Target, a bacterial Mop domain-containing protein: MSHLPVSARNQLRGIVEDIRTEGLLAQVRLRVGNELITAVVTREAVEELGLAKGQPAIALIKSTEVLLARDGS

Starting antibody Fv: VH: QVQLVESGPALVKPTQTLTLTCSFSGFGYSLMYMRISWIRQPPGKALEWLALIDWSDNKFYSSSLKTRLTISKDTSKSQVVLTMTNMDPVDTATYYCARLMLLIDDGSLVPYLWGRGTLVTVSS VL: QPVLTQPPSASGTPGQRVTISCSGSSSNIGAYSVSWYQQVPGTAPKLLIYGNNIRRSGVPDRFSGSKSATSASLAISGLQSEDEADYYCAALDSSLPYVTVFGGGTKLTVL

The site centered on an acidic helical stretch of the target containing Arg43, Glu44, Val46, Glu47 and Glu48. Beside it lay Gly50 in a loop, and Thr21, Gln55 and Pro56 in strands. The antibody's CDR-H3 lay along the helix, and light Arg56 formed salt bridges with Glu44 and Glu48.

Antibody residues are marked heavy or light, unmarked residues belong to the target, and numbering is sequential along each chain. All structures and outcomes were computed, not measured. Each mutant was made from the best design so far and compared with it.

## Mutant 1: heavy 55

In the heavy Trp55→Gln variant, predicted recognition of the target was poorer. The tryptophan had packed against Gln55 and Pro56, and the mutant could not be placed confidently. Glutamine may have been too flexible to replace a ring there.

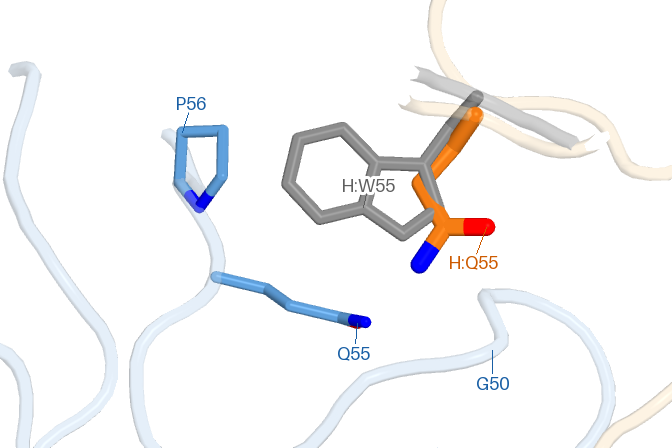
Heavy Trp55→Gln near Gln55 and Pro56, overlaid on the earlier pose, with the old side chain gray, the new one orange and target residues blue. The close-ups each come from a single predicted structure, whose polar contacts are dashed; only those that persist from model to model count as bonds in the text.

## Mutant 2: heavy 33 and 102, light 50

With heavy Tyr33→Trp, heavy Leu102→Asn and light Tyr50→Asn, predicted affinity decreased. Heavy Tyr33 had rested on Pro56, while heavy Leu102 had packed on Gly50 and made a backbone-to-backbone hydrogen bond with Glu47. Light Tyr50 had only grazed the helix. No reliable pose emerged to show which change mattered.

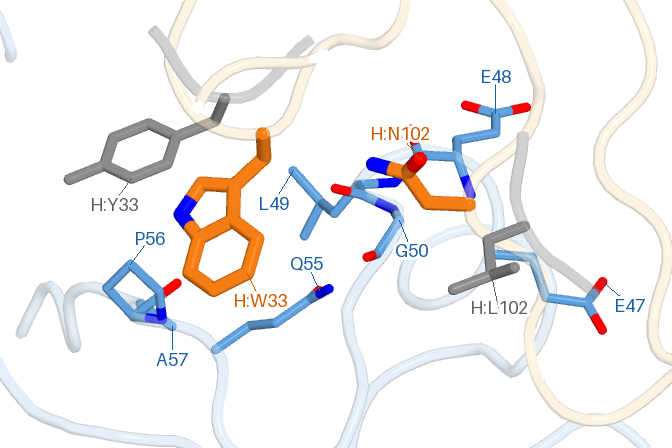
Heavy Tyr33→Trp and Leu102→Asn near Glu47, Gly50 and Pro56, overlaid on the earlier pose.

## Mutant 3: heavy 27, 100 and 101

The computed verdict on heavy Phe27→Tyr, Leu100→Phe and Met101→Leu was reduced binding. Heavy Phe27 had packed on Val6 and heavy Met101 on Glu47 and Glu48, which heavy Leu100 just brushed. The new pose was uncertain, but even conservative substitutions may have spoiled the fit.

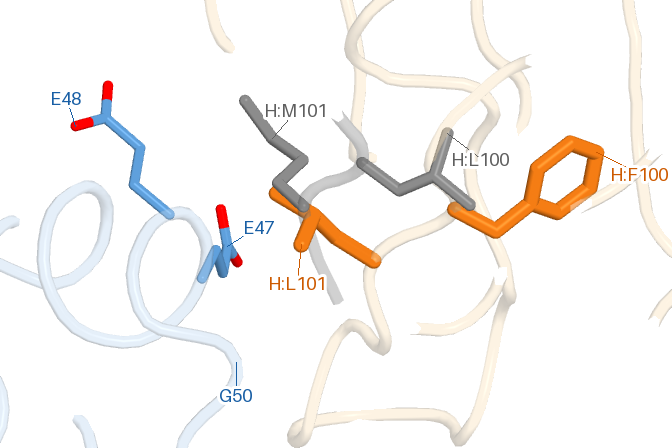
Heavy Met101→Leu and Leu100→Phe near Glu47 and Glu48.

## Mutant 4: heavy 35 and 105, light 57

Our model suggested that heavy Arg35→Ile, heavy Asp105→Trp and light Ser57→Tyr together hindered recognition. Heavy Arg35 had hydrogen-bonded to the Gly50 backbone, and heavy Asp105 had formed a salt bridge with Arg43. Neither replacement can make the same interaction, a plausible cause, although no dependable pose was found.

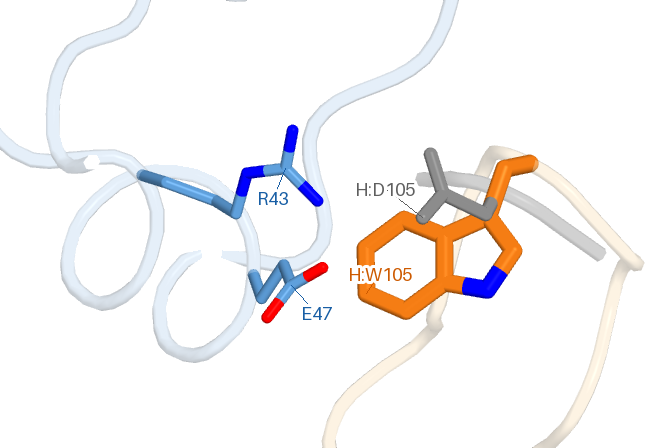
Heavy Asp105→Trp near Arg43 and Glu47, overlaid on the earlier pose.

## Mutant 5: heavy 100, 102 and 103

The heavy Leu100→Ile, Leu102→Val and Leu103→Thr variant was expected to keep about the same affinity. Heavy Val102 preserved the backbone bond and the packing on Gly50, while heavy Thr103 loosened against Glu47 and heavy Ile100 made no lasting contact. Light Tyr50 gained packing on the helix and a hydrogen bond to Glu47, perhaps offsetting the lost contacts of heavy Tyr33 and Arg35. The starting design was retained.

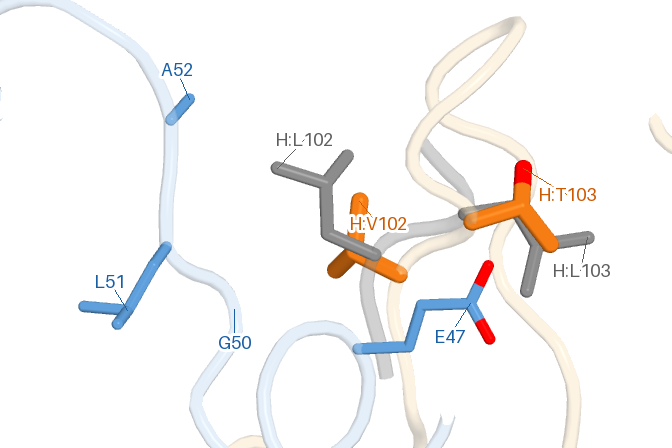
Heavy Leu102→Val and Leu103→Thr near Glu47 and Gly50.

## Mutant 6: heavy 29 and 33, light 57

With heavy Tyr29→Trp, heavy Tyr33→Leu and light Ser57→Ile, predicted recognition was poorer. Only heavy Tyr33 had made substantial contact. Aromatic rings pack well against proline, so losing the ring beside Pro56 may have mattered, but the mutant's placement was unresolved.

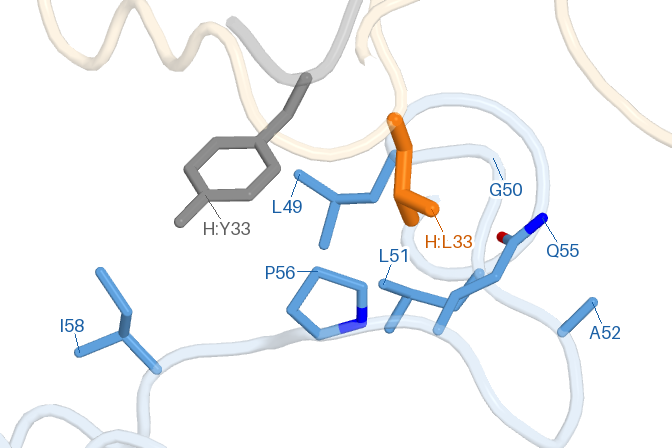
Heavy Tyr33→Leu near Gly50, Gln55 and Pro56, overlaid on the earlier pose.

## Mutant 7: light 54

The light Ile54→Arg variant's predicted affinity increased. The isoleucine had made no stable contact, whereas arginine reached Glu47 to form a salt bridge and packed against Arg43. Light Tyr50 also gained a hydrogen bond to Glu44. On this acidic helix, the attraction apparently outweighed the like charge of Arg43. This became the best design so far.

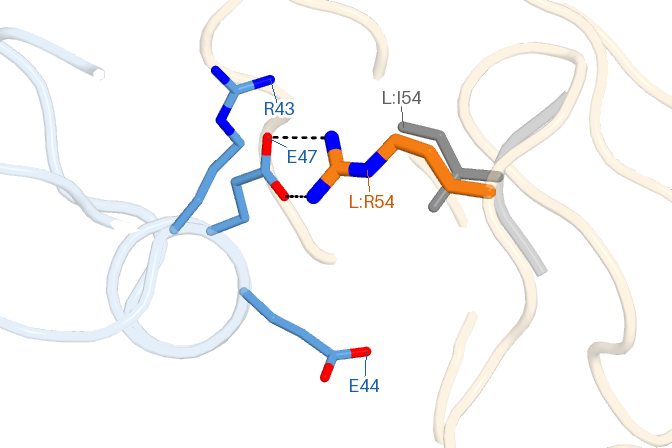
Light Ile54→Arg near Arg43, Glu44 and Glu47.

## Mutant 8: heavy 101 and 103, light 50

The computed verdict on heavy Met101→Tyr, heavy Leu103→Lys and light Tyr50→Arg was greatly reduced binding. All the original side chains had packed against the helix glutamates, and light Tyr50 had hydrogen-bonded to Glu44. No credible pose formed, so the cause was unclear, but added positive charge was evidently not enough.

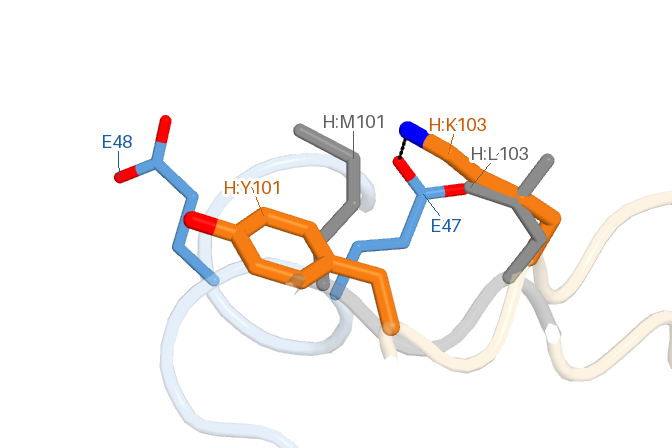
Heavy Met101→Tyr and Leu103→Lys near Glu47 and Glu48.

## Mutant 9: heavy 30

Our model suggested that heavy Ser30→Gly had little effect on recognition. Neither residue held a contact with the target, and the mutation was not kept.

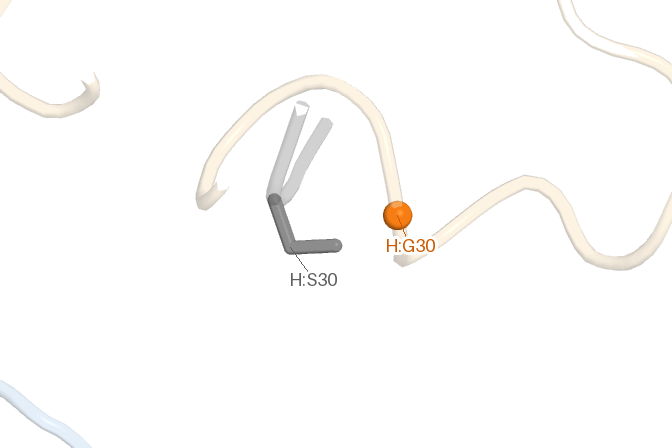
Heavy Ser30→Gly, with no target residue close enough to draw.

## Mutant 10: heavy 102 and 109, light 54

The variant with heavy Leu102→Ile, heavy Leu109→Pro and light Arg54→Leu was expected to lose much affinity. Leucine cannot replace the salt bridge from light Arg54 to Glu47. Proline may also have distorted CDR-H3, where heavy Leu102 had bonded to the target backbone. Without a trustworthy pose, these remained possibilities.

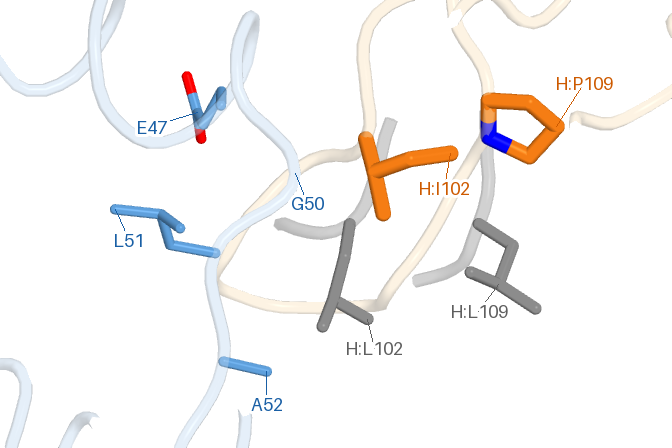
Heavy Leu102→Ile and Leu109→Pro near Glu47 and Gly50.

## Mutant 11: heavy 103 and 108, light 54

With heavy Leu103→Asn, heavy Ser108→Thr and light Arg54→Ile, predicted recognition was poorer. Heavy Asn103 traded packing on Glu47 for a hydrogen bond to Arg43, and heavy Thr108 stayed out of contact. Heavy Ile104 shifted from Val46 toward Arg43, and light Tyr50 switched its hydrogen bond from Glu44 to Glu47. These rearrangements apparently did not repay the lost light Arg54 salt bridge.

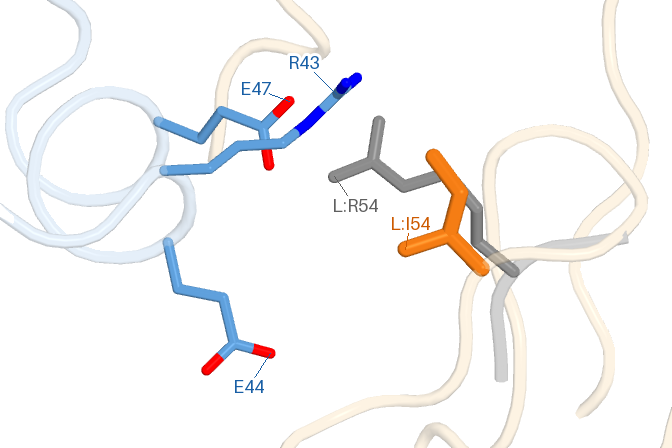
Light Arg54→Ile near Arg43, Glu44 and Glu47.

## Mutant 12: heavy 100 and 103, light 54

With heavy Leu100→His, heavy Leu103→Lys and light Arg54→Glu, predicted affinity decreased. Heavy His100, like the leucine, only skimmed Glu48. Heavy Lys103 formed a salt bridge with Glu47 but sat near Arg43, while light Glu54 placed negative charge beside Glu47. Repulsion probably outweighed the new bridge and an added backbone hydrogen bond from heavy Tyr33 to Gln55.

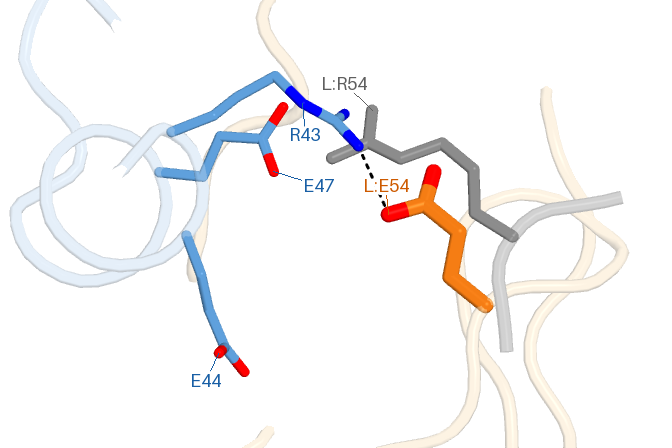
Light Arg54→Glu near Arg43, Glu44 and Glu47.

## Mutant 13: heavy 55 and 112, light 57

The computed verdict on heavy Trp55→His, heavy Tyr112→Phe and light Ser57→Asp was improved binding. Heavy His55 exchanged packing on Gln55 and Pro56 for a hydrogen bond to Gln55. Unlike the glutamine tried earlier, histidine offers polar atoms on a rigid ring, which may suit this spot. Heavy Phe112 still packed on Glu48, and light Asp57 remained at the fringe of Glu44. No mutation was tested alone, and all three were carried forward.

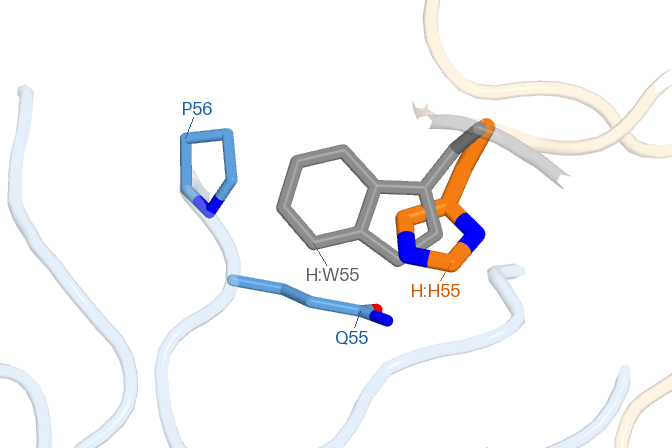
Heavy Trp55→His near Gln55 and Pro56.

## Mutant 14: light 32, 50 and 92

Our model suggested that light Tyr32→Leu, Tyr50→Ile and Leu92→Asn together enhanced recognition. Light positions 32 and 92 had no persistent target contact before or after. Light Ile50 gave up the tyrosine's hydrogen bond and packing with Glu44, touching the helix only faintly. The contacts did not explain the gain. This mutant became the best design so far.

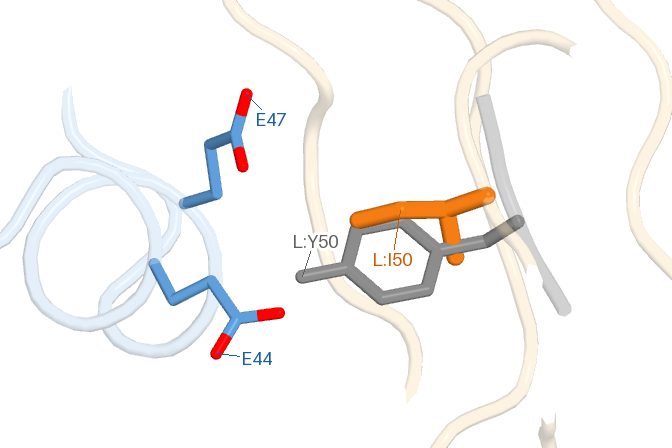
Light Tyr50→Ile near Glu44 and Glu47.

## Mutant 15: heavy 99, 103 and 104

The heavy Arg99→Gln, Leu103→Val and Ile104→Gln variant was expected to lose much affinity. Heavy Gln99 lost the arginine's hydrogen bond to the Glu48 backbone, and light Arg54 stopped packing on Arg43. Heavy position 103 remained marginal. Heavy Gln104 kept the isoleucine's contacts with Thr21, Val46 and Glu47 and added a hydrogen bond to the Leu51 backbone. Removing positive charge near the acidic helix and placing an amide against Val46 could both have been costly.

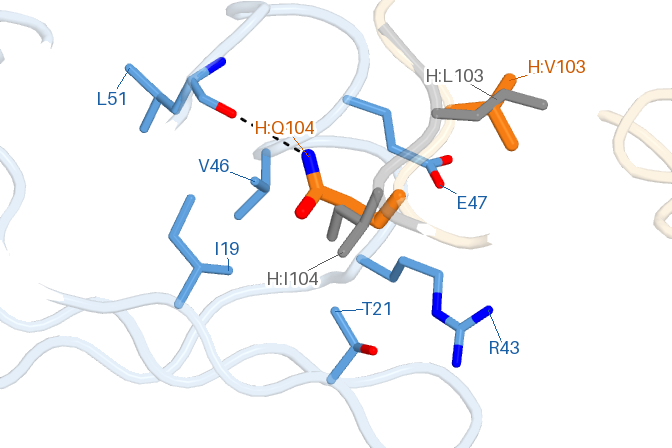
Heavy Ile104→Gln and Leu103→Val near Thr21, Val46, Glu47 and Leu51.

## Mutant 16: light 55

In the light Arg55→Tyr variant, predicted recognition was far poorer. The arginine had scarcely reached Glu44, the tyrosine held no contact, and light Arg54 lost its packing on Arg43. Such small changes hardly explained so large a drop. The arginine may have supported the shape of CDR-L2 or attracted the helix from a distance.

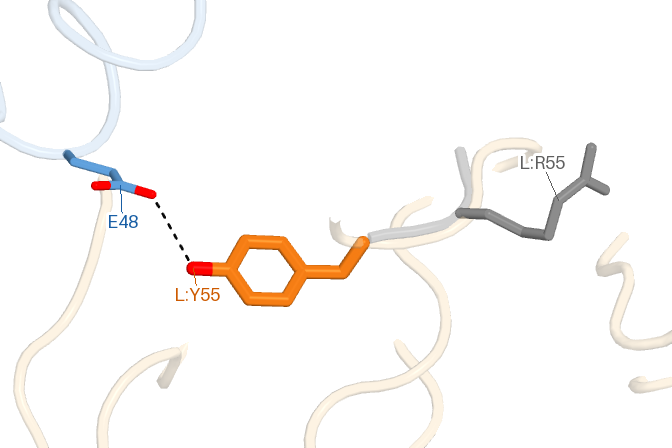
Light Arg55→Tyr near Glu48, with the old binder overlaid on the new pose.

## Mutant 17: heavy 30

When heavy Ser30→Gly was tried in the current background, predicted affinity was roughly maintained. The position again stayed clear of the target, and serine was retained.

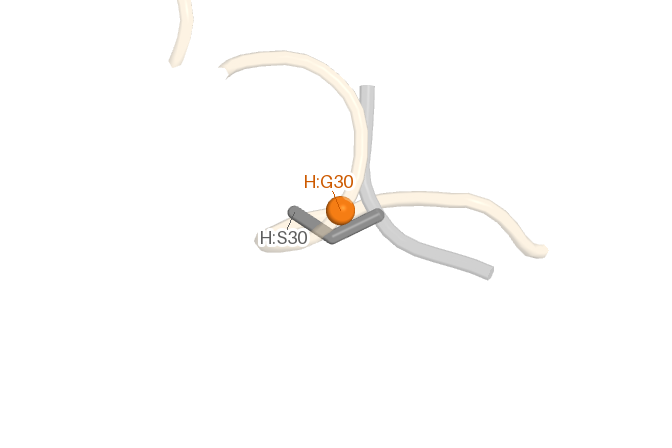
Heavy Ser30→Gly, with no target residue within drawing range.

## Mutant 18: heavy 33 and 102, light 56

The computed verdict on heavy Tyr33→His, heavy Leu102→Arg and light Arg56→Tyr was greatly reduced binding. Tyrosine cannot reproduce the salt bridges from light Arg56 to Glu44 and Glu48, and the side chains packing on Pro56 and Gly50 changed too. The pose was too uncertain to apportion the loss.

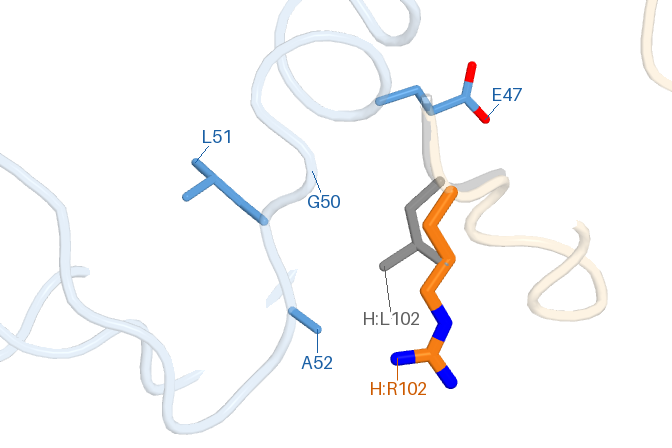
Heavy Leu102→Arg near Glu47 and Gly50, overlaid on the earlier pose.

## The resulting design

The best design overall was mutant 14: VH: QVQLVESGPALVKPTQTLTLTCSFSGFGYSLMYMRISWIRQPPGKALEWLALIDHSDNKFYSSSLKTRLTISKDTSKSQVVLTMTNMDPVDTATYYCARLMLLIDDGSLVPFLWGRGTLVTVSS VL: QPVLTQPPSASGTPGQRVTISCSGSSSNIGALSVSWYQQVPGTAPKLLIIGNNRRRDGVPDRFSGSKSATSASLAISGLQSEDEADYYCAANDSSLPYVTVFGGGTKLTVL

It carried heavy Trp55→His and Tyr112→Phe, with light Tyr32→Leu, Tyr50→Ile, Ile54→Arg, Ser57→Asp and Leu92→Asn. Its predicted binding was far better than that of the starting design, with moderate confidence in the modelled interface.

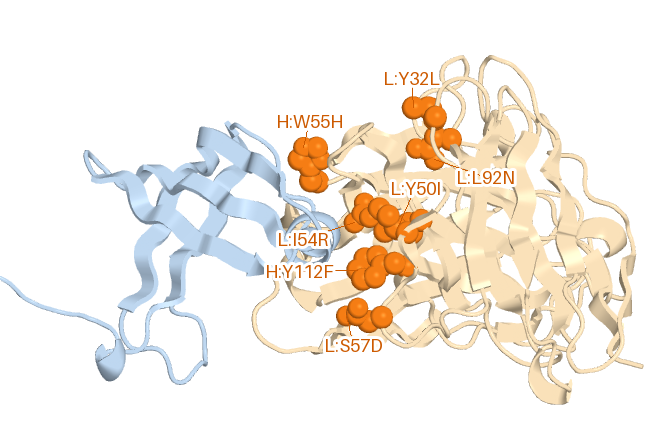
The final complex, with the target pale blue, the antibody pale orange and the mutated side chains as orange spheres.

## What this target wants

The predictions favored well-placed positive charge from CDR-L2: light Arg54 paired with Glu47, light Arg56 with Glu44 and Glu48, and light Arg55 kept beside them. Single mutations supported the arginines at light 54 and 55, while most other preferences were inferred from combinations.

Along the helix, the favored designs used nonpolar side chains: heavy Met101 and Phe112 against the glutamates, leucine or valine at heavy 102 over Gly50, and heavy Ile104 against Thr21 and Val46. Heavy 102 and 104 also bonded to Glu47 through their backbones. Heavy Arg99 and Arg35 donated hydrogen bonds to the backbone at Glu48 and Gly50, and heavy Asp105 answered the charge of Arg43. At the edges, the predictions favored rings, with heavy Phe27 on Pro5 and Val6, heavy Tyr33 on Pro56, and heavy His55 hydrogen-bonded to Gln55.

The predictions argued against removing the interface arginines, putting an acid at light 54, or using glutamine at heavy 55. They also discouraged adding charge indiscriminately, since every mutant that put lysine or arginine in place of a leucine at heavy 102 or 103 fared worse.